The surface this binder covers is built around an exposed β-strand, with a nonpolar patch toward one end and a more polar loop and helix alongside. It belongs to a chorismate mutase from Chloroflexota (the sequence may be a single domain of it), and the binder is a 74-residue miniprotein. All structures and outcomes here are computed predictions, so experiments could tell a different story.

Target sequence: MNQFRGIRGATTSDGNSQSEIEEATSELLQACISKNDVETEDIAAAIFTVSQDITAYNPATVARKRLNWNFVPLLDVYQAPISSDLKYCIRVLLLVNSNKSQEELSKNFQYLKNAKHLREN

Starting binder: GSSVTADVRYDPDTNLIYVDARIVAPPDDLAYPRQALTRILAEASAEQRKHDDNPPRAILDITFVDPDDADGDN

Modelled complex:
Amino acid sequence: MNQFRGIRGATTSDGNSQSEIEEATSELLQACISKNDVETEDIAAAIFTVSQDITAYNPATVARKRLNWNFVPLLDVYQAPISSDLKYCIRVLLLVNSNKSQEELSKNFQYLKNAKHLREN
Amino acid sequence: GSSVTADVRYDPDTNLIYVDARIVAPPDDLAYPRQALTRILAEASAEQRKHDDNPPRAILDITFVDPDDADGDN
Repeated sequence: MNQFRGIRGATTSDGNSQSEIEEATSELLQACISKNDVETEDIAAAIFTVSQDITAYNPATVARKRLNWNFVPLLDVYQAPISSDLKYCIRVLLLVNSNKSQEELSKNFQYLKNAKHLREN
Repeated sequence: GSSVTADVRYDPDTNLIYVDARIVAPPDDLAYPRQALTRILAEASAEQRKHDDNPPRAILDITFVDPDDADGDN
């Protein structure tokens, strides 16, 4: 039985260029869906934030243009500035239909590169 | 019962999208809030796409309310 679930993830980009943001976002999203056995058609929405030093490109555009998530509602959400935030940090919440429990999914949230320290929260 | 009010608006002065919503549903009804949230996010996503050259980011203010509490809050 499929139920409405959340999958969190985060990563860092190597810098503030379109290609760096595309690479980091694509890697994060592919890990989130492959590690949790999620098909694109089961993604109800994706919500992104970026740290203030990411200005050159938006993760939602990466999902649409590079991953062809053309029917998934994709939204870049404003993140208030935080002086101690990770540099070039990209965060995502996927809202999905899944037959896995929320507890099972929470054990497999994806924290990549320098964002792996966010998992210890 | 269940209801939703939502407003999605673009402010060109700040280049931000404001998403303001109030979703009223009983705590044992997971389907209605899910559908309402998904529609609100889809509307905001569509608004963001209109500005592909300089895409705005969204500010979300979404409140989930129990109908028993909603009458007391008005």

In the starting model, the binder's third strand pairs with that exposed strand, and its first helix lies across target Phe4, Ile47 and Pro73 to Asp76. Each round is compared with the parent sequence, meaning the best design so far. Mutations always refer to the binder.

Round 1 tries p.Ala58Glu, which ranks far lower. Binder Ala58 rests on target Leu75, and its backbone hydrogen-bonds to the backbones of target Asp76 and Tyr78. The mutant has no reliable placement, probably because a long, charged side chain fits poorly against leucine where the strands pair.

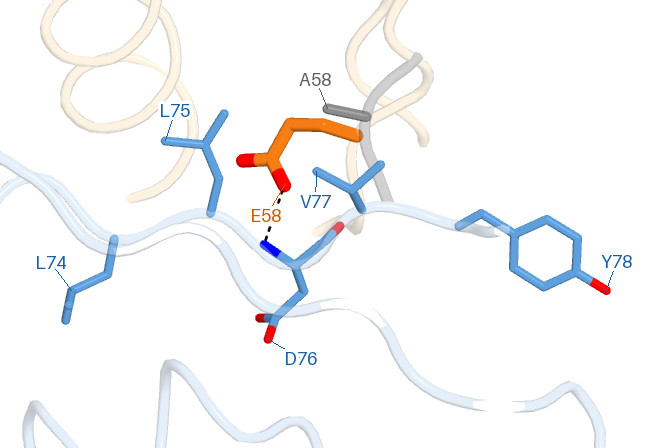
p.Ala58Glu beside target Leu74 to Tyr78, with the old side chain in gray, the new one in orange and target residues in blue. Only one of the repeated predictions is pictured each time, with dashes for its possible hydrogen bonds; the description keeps to bonds found in a majority of the models.

In round 2, p.Thr38Ile/p.Ser45Tyr is far inferior by the score. Binder Thr38 only grazes target Phe4 and Ala44, while binder Ser45 sits against target Pro73 and Leu74 and hydrogen-bonds to the latter's backbone. No convincing complex emerges. A tyrosine ring may crowd that close approach, but either mutation could be responsible.

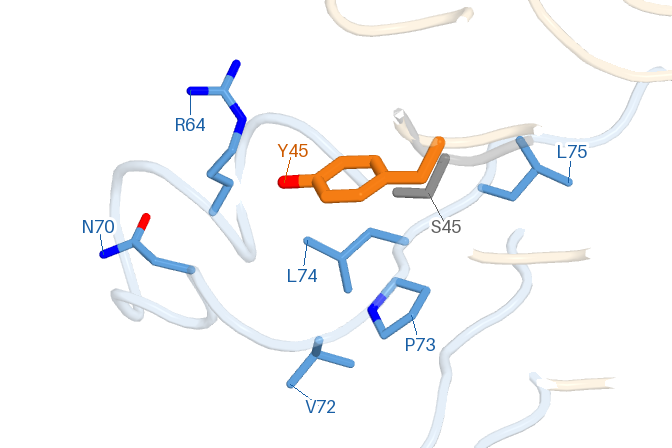
p.Ser45Tyr with target Arg64, Asn70 and Val72 to Leu75.

Round 3 makes p.Ser45Trp alone, and it ranks far lower. The binder again cannot be placed with confidence. Serine's contact with the target Leu74 backbone suggests a tight spot that suits a small hydroxyl and leaves little room for an aromatic ring.

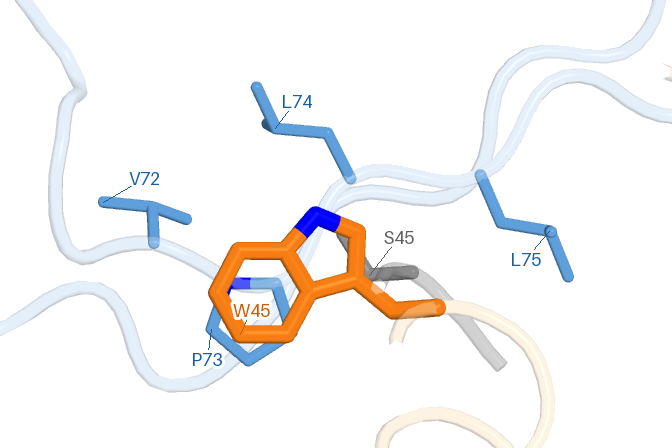
p.Ser45Trp next to target Val72 to Leu75.

With p.Pro55Leu, round 4 ranks higher and supplies the new parent sequence. Proline in this binder loop hardly reaches target Asn58, whereas leucine lies against target Tyr57 and Asn58. The backbones of binder Leu55 and Pro56 now hydrogen-bond to that asparagine. Binder Gln48 gains a hydrogen bond to target Asp76 but leaves Leu75, and binder Asp52 loses its salt bridge to target Lys65. A longer side chain and a less constrained backbone plausibly outweigh those losses.

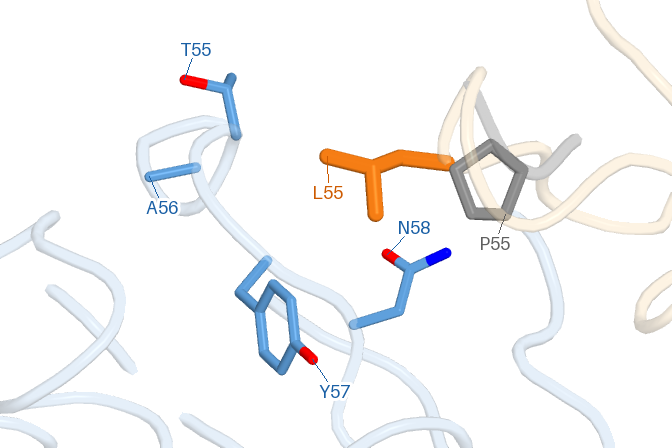
p.Pro55Leu with target Thr55, Ala56, Tyr57 and Asn58.

Round 5, p.Leu41Val/p.Arg57Asp, ranks far below this parent. Binder Leu41 contacts target Ile47. Binder Arg57 hydrogen-bonds to target Asn58 and the Ile54 backbone while lying along Asp76 and Tyr78. The mutant's position is uncertain. A short acid near target Asp76 is a likely problem, although the two mutations are not separated here.

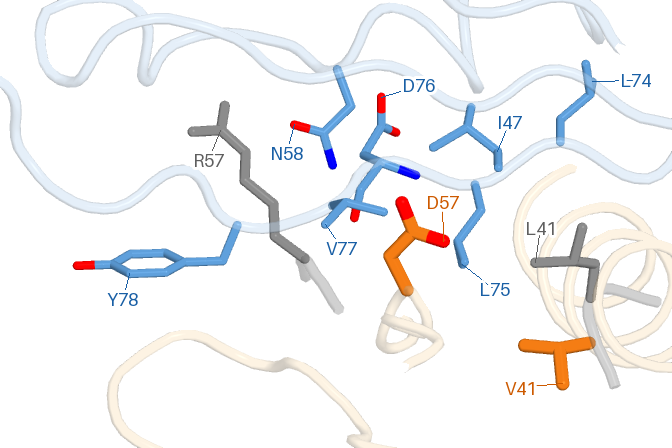
p.Leu41Val/p.Arg57Asp laid onto the earlier design's pose, with target Ile47, Asn58 and Leu74 to Tyr78.

In round 6, p.Ala58Gly is inferior by the score. The strand-pairing hydrogen bonds survive, but position 58 no longer touches target Leu75. New contacts from binder Gln48 to target Leu75 and binder Arg57 to target Val50 do not appear to compensate. Alanine's methyl probably helps both by filling space and by making the strand less flexible.

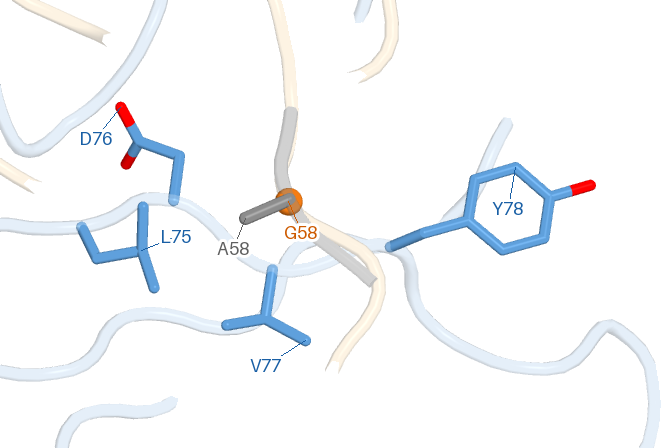
p.Ala58Gly opposite target Leu75 to Tyr78.

Round 7 introduces p.Ala44Gly and ranks far lower. Binder Ala44 meets target Leu75 from the helix, and with glycine no dependable binding mode is predicted. Lost nonpolar contact and a less stable helix could both contribute.

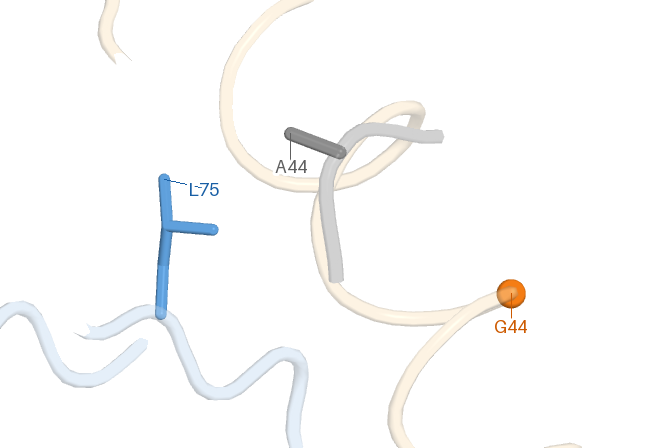
p.Ala44Gly laid onto the earlier design's pose, near target Leu75.

Round 8 combines p.Thr38Leu/p.Leu41Val, which is superior by the score, so both mutations enter the parent sequence. Binder Leu38 settles onto target Phe4 and Ala44, which threonine only brushes. Binder Val41 keeps the contact with target Ile47 and adds Leu75, and binder Asp52 gains a hydrogen bond to target Thr61. The pair seems to fit the nonpolar patch better, though neither can take the credit alone. Valine's acceptability here points toward p.Arg57Asp as the trouble in round 5.

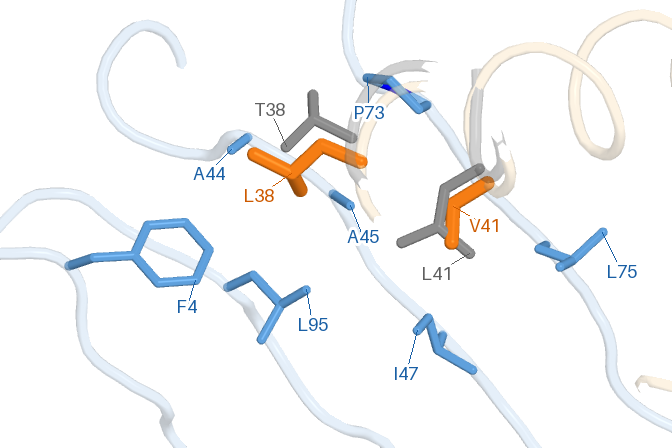
p.Thr38Leu/p.Leu41Val among target Phe4, Ala44, Ile47 and Leu75.

The ranking is essentially unchanged by p.Asp7Ser in round 9, and the mutation is not kept. Neither side chain makes a lasting target contact from the binder's first strand. Binder Val41 loses touch with target Leu75, at no evident cost.

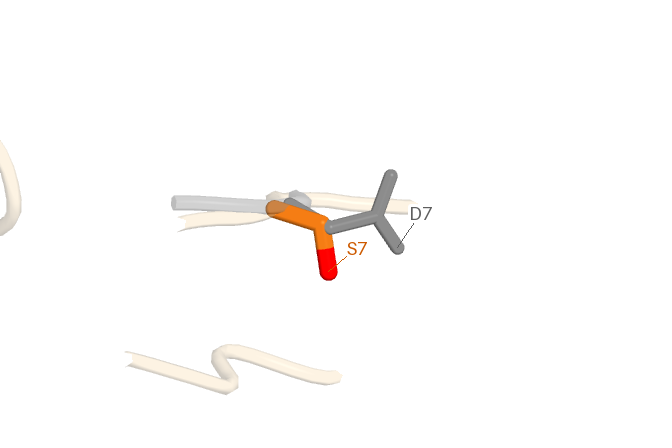
p.Asp7Ser, with no target residue near enough to be drawn.

Round 10 tests p.Arg49Gln/p.Ala58Val, which ranks lower. Binder Gln49 still contacts target Arg64, without the like charge. Binder Val58 keeps the strand pairing but loses target Leu75, which binder Leu60 now touches. Binder Val41 also parts from target Ile47, and binder Asp52 loses its bond to target Thr61. The branched valine may seat the strand differently, but this round alone cannot assign the cause.

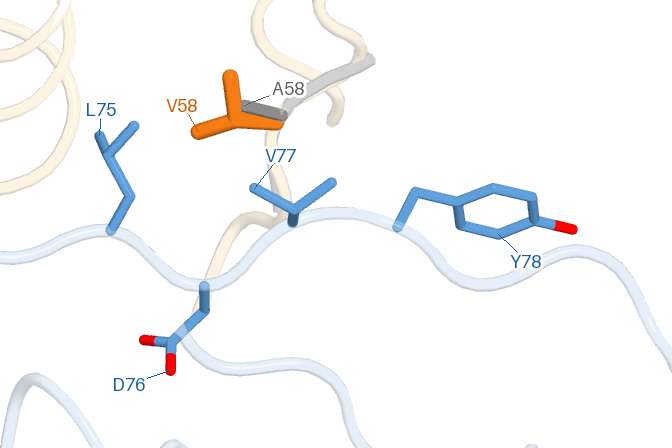
p.Ala58Val alongside target Leu75 to Tyr78.

In round 11, p.Arg57Leu is far inferior by the score. Leucine still lies against target Asp76 and Tyr78, but its side chain cannot hydrogen-bond to Ile54 or Asn58. The binder shifts, and the bonds from its Asp52 to target Thr61 and its Leu55 to target Asn58 disappear too. Arginine's polar tip seems to hold this end of the interface in place.

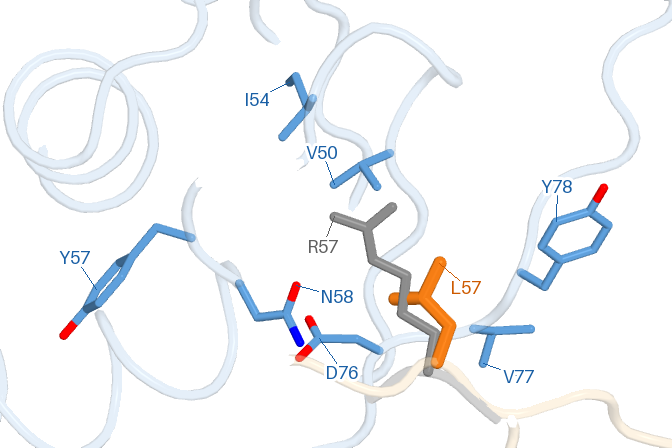
p.Arg57Leu with target Ile54, Asn58, Asp76 and Tyr78.

Round 12 brings p.Ala58Ile, which ranks far lower. Locally little changes, as isoleucine retains both the backbone bonds and the contact with target Leu75. On the helix, however, binder Leu38, Val41 and Ala42 lose target Ala44, Ile47 and Pro73, respectively. The extra bulk may prop the helix away from the nonpolar patch.

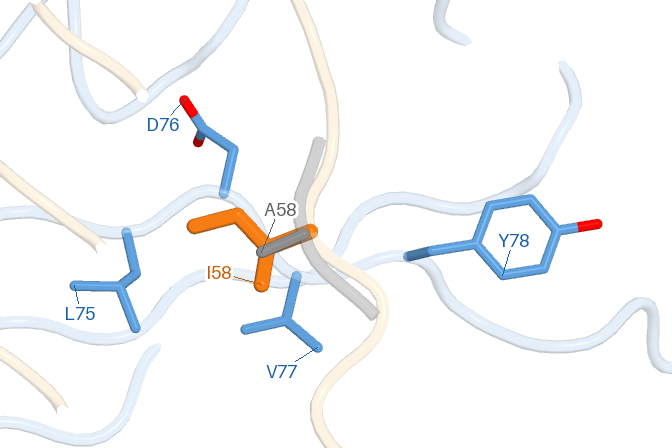
p.Ala58Ile facing target Leu75 to Tyr78.

With p.Arg57Val, round 13 ranks far below the parent sequence. Valine has neither arginine's reach nor its hydrogen-bond donors for target Ile54 and Asn58, which may be why no trustworthy complex is predicted.

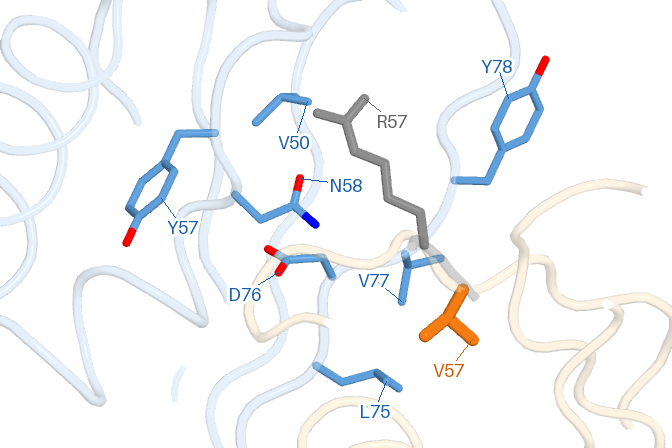
p.Arg57Val laid onto the earlier design's pose, with target Tyr57, Asn58, Asp76 and Tyr78.

Round 14 pairs p.Gln48Phe/p.Ala58Arg and is far inferior by the score. Binder Gln48 hydrogen-bonds to both the backbone and side chain of target Asp76, which phenylalanine cannot do. Arginine at 58 brings bulk and charge to where alanine meets target Leu75. Either could explain why the binder finds no clear position.

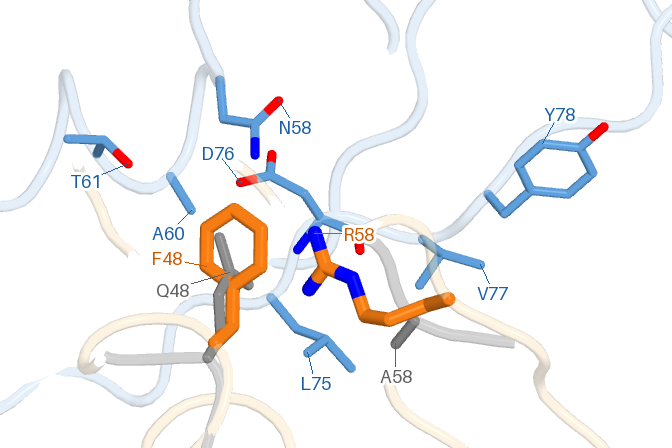
p.Gln48Phe/p.Ala58Arg laid onto the earlier design's pose, with target Asn58, Thr61 and Leu75 to Tyr78.

In round 15, p.Asp52Glu/p.Arg57Lys ranks about level with the parent sequence, which stays in place. Binder Glu52 preserves the hydrogen bond to target Thr61 and the salt bridge to Arg64. Binder Lys57 loses the bond to target Ile54, but still bonds to Asn58 and lies along Asp76 and Tyr78. Binder Arg49 gains a bond to the target Asn70 backbone, while some packing by binder Leu38 and Val41 is lost. A long, positive donor appears sufficient at 57, at least alongside Glu52.

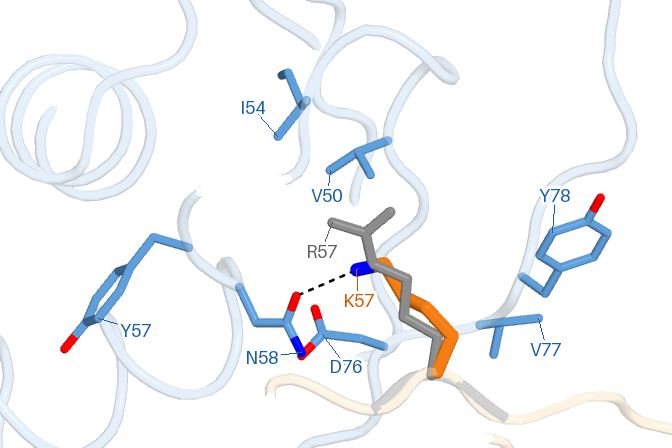
p.Arg57Lys near target Ile54, Asn58, Asp76 and Tyr78.

Round 16, p.Ala42Ser, is comparable by the score and is not carried forward. Serine touches target Pro73 just as alanine does, so either small residue seems to serve.

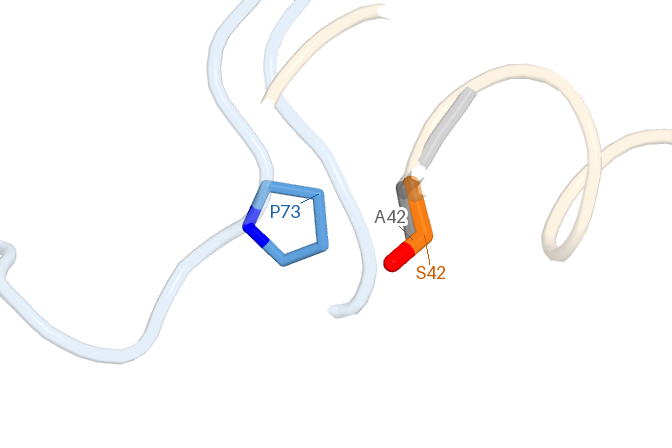
p.Ala42Ser beside target Pro73.

Round 17 takes p.Arg49Gln alone, and it ranks about the same, leaving the parent sequence unchanged. Glutamine keeps the contact with target Arg64 and removes the like-charge pairing, while binder Asp52 loses its bond to target Thr61. These effects may cancel, or both may be minor. The result implicates p.Ala58Val in round 10's drop.

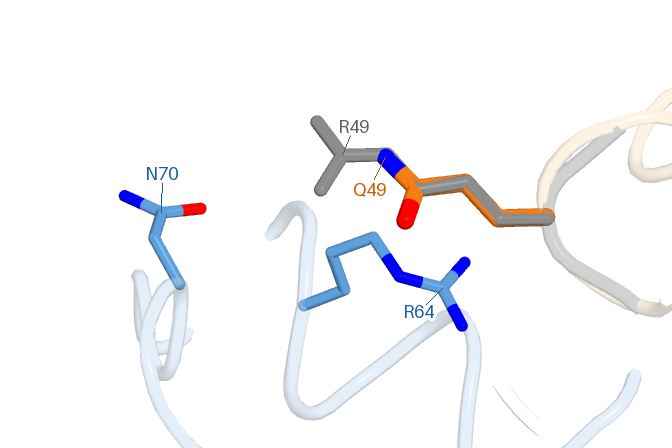
p.Arg49Gln with target Arg64 and Asn70.

In round 18, p.Arg57Leu/p.Leu60Tyr ranks far lower. Binder Leu60 contacts target Val77 in the parent, but the mutant has no reliable pose to compare. Leucine at 57, which lacks the bonds to target Ile54 and Asn58, is already very costly alone, so little can be learned about tyrosine at 60.

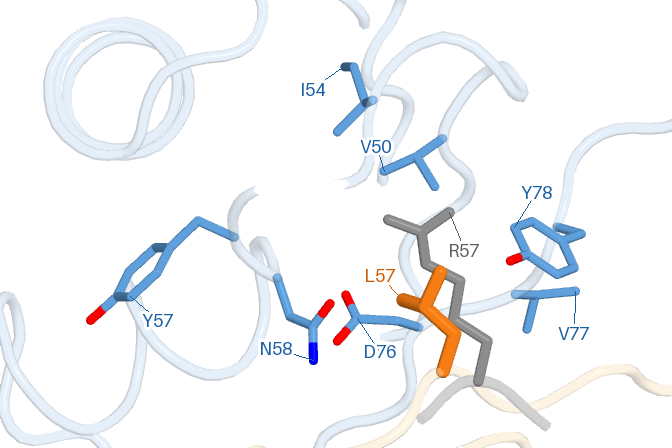
p.Arg57Leu among target Val50, Ile54, Asn58, Asp76 and Tyr78.

Round 19 tries p.Leu38Ile/p.Arg57Ile, and the design is far inferior by the score. Its placement is unresolved. Isoleucine at 38 might fit target Phe4 and Ala44 less well, but the earlier rounds make the loss of the polar tip at 57 the likelier cause.

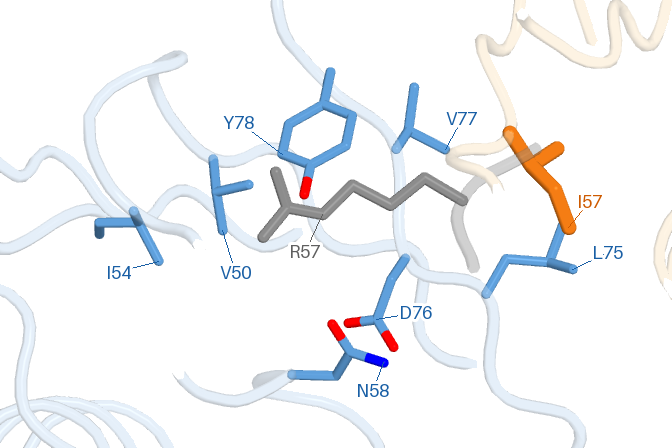
p.Arg57Ile with target Ile54, Asn58 and Leu75 to Tyr78.

The best design overall is the one from round 8, carrying p.Thr38Leu/p.Leu41Val/p.Pro55Leu. It ranks far higher than the start, and its interface is predicted with confidence.

Final binder: GSSVTADVRYDPDTNLIYVDARIVAPPDDLAYPRQALLRIVAEASAEQRKHDDNLPRAILDITFVDPDDADGDN

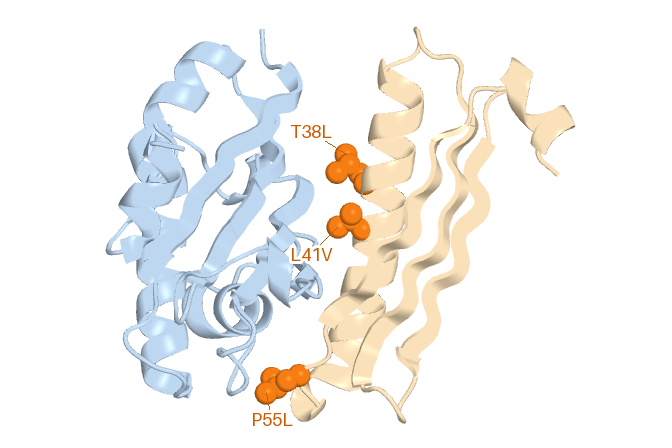
The whole final complex, with the target in pale blue, the binder in pale orange and the side chains from p.Thr38Leu/p.Leu41Val/p.Pro55Leu as orange spheres.

For this target, the predictions favor a binder strand paired with the backbone of target Asp76 and Tyr78, with alanine at binder position 58 against target Leu75. Glycine seems too small there, and every design with a larger residue ranks lower. Binder position 57 calls for a long, positive hydrogen-bond donor reaching target Asn58: arginine, or lysine as tested with Glu52. Nonpolar or acidic replacements are best avoided.

On the binder helix, the models favor Leu38 together with Val41 over the target's Phe4, Ala44, Ile47 and Leu75. They also favor keeping binder Ala44 and Ser45, avoiding glycine at the former and large aromatics at the latter. In the binder loop, Leu55 is preferred to proline against target Tyr57 and Asn58. Binder Gln48 and an acid at 52 provide polar contacts to target Asp76, Thr61 and Arg64, though their individual value is untested. Binder positions 7, 42 and 49 accept the substitutions tried, with no predicted gain.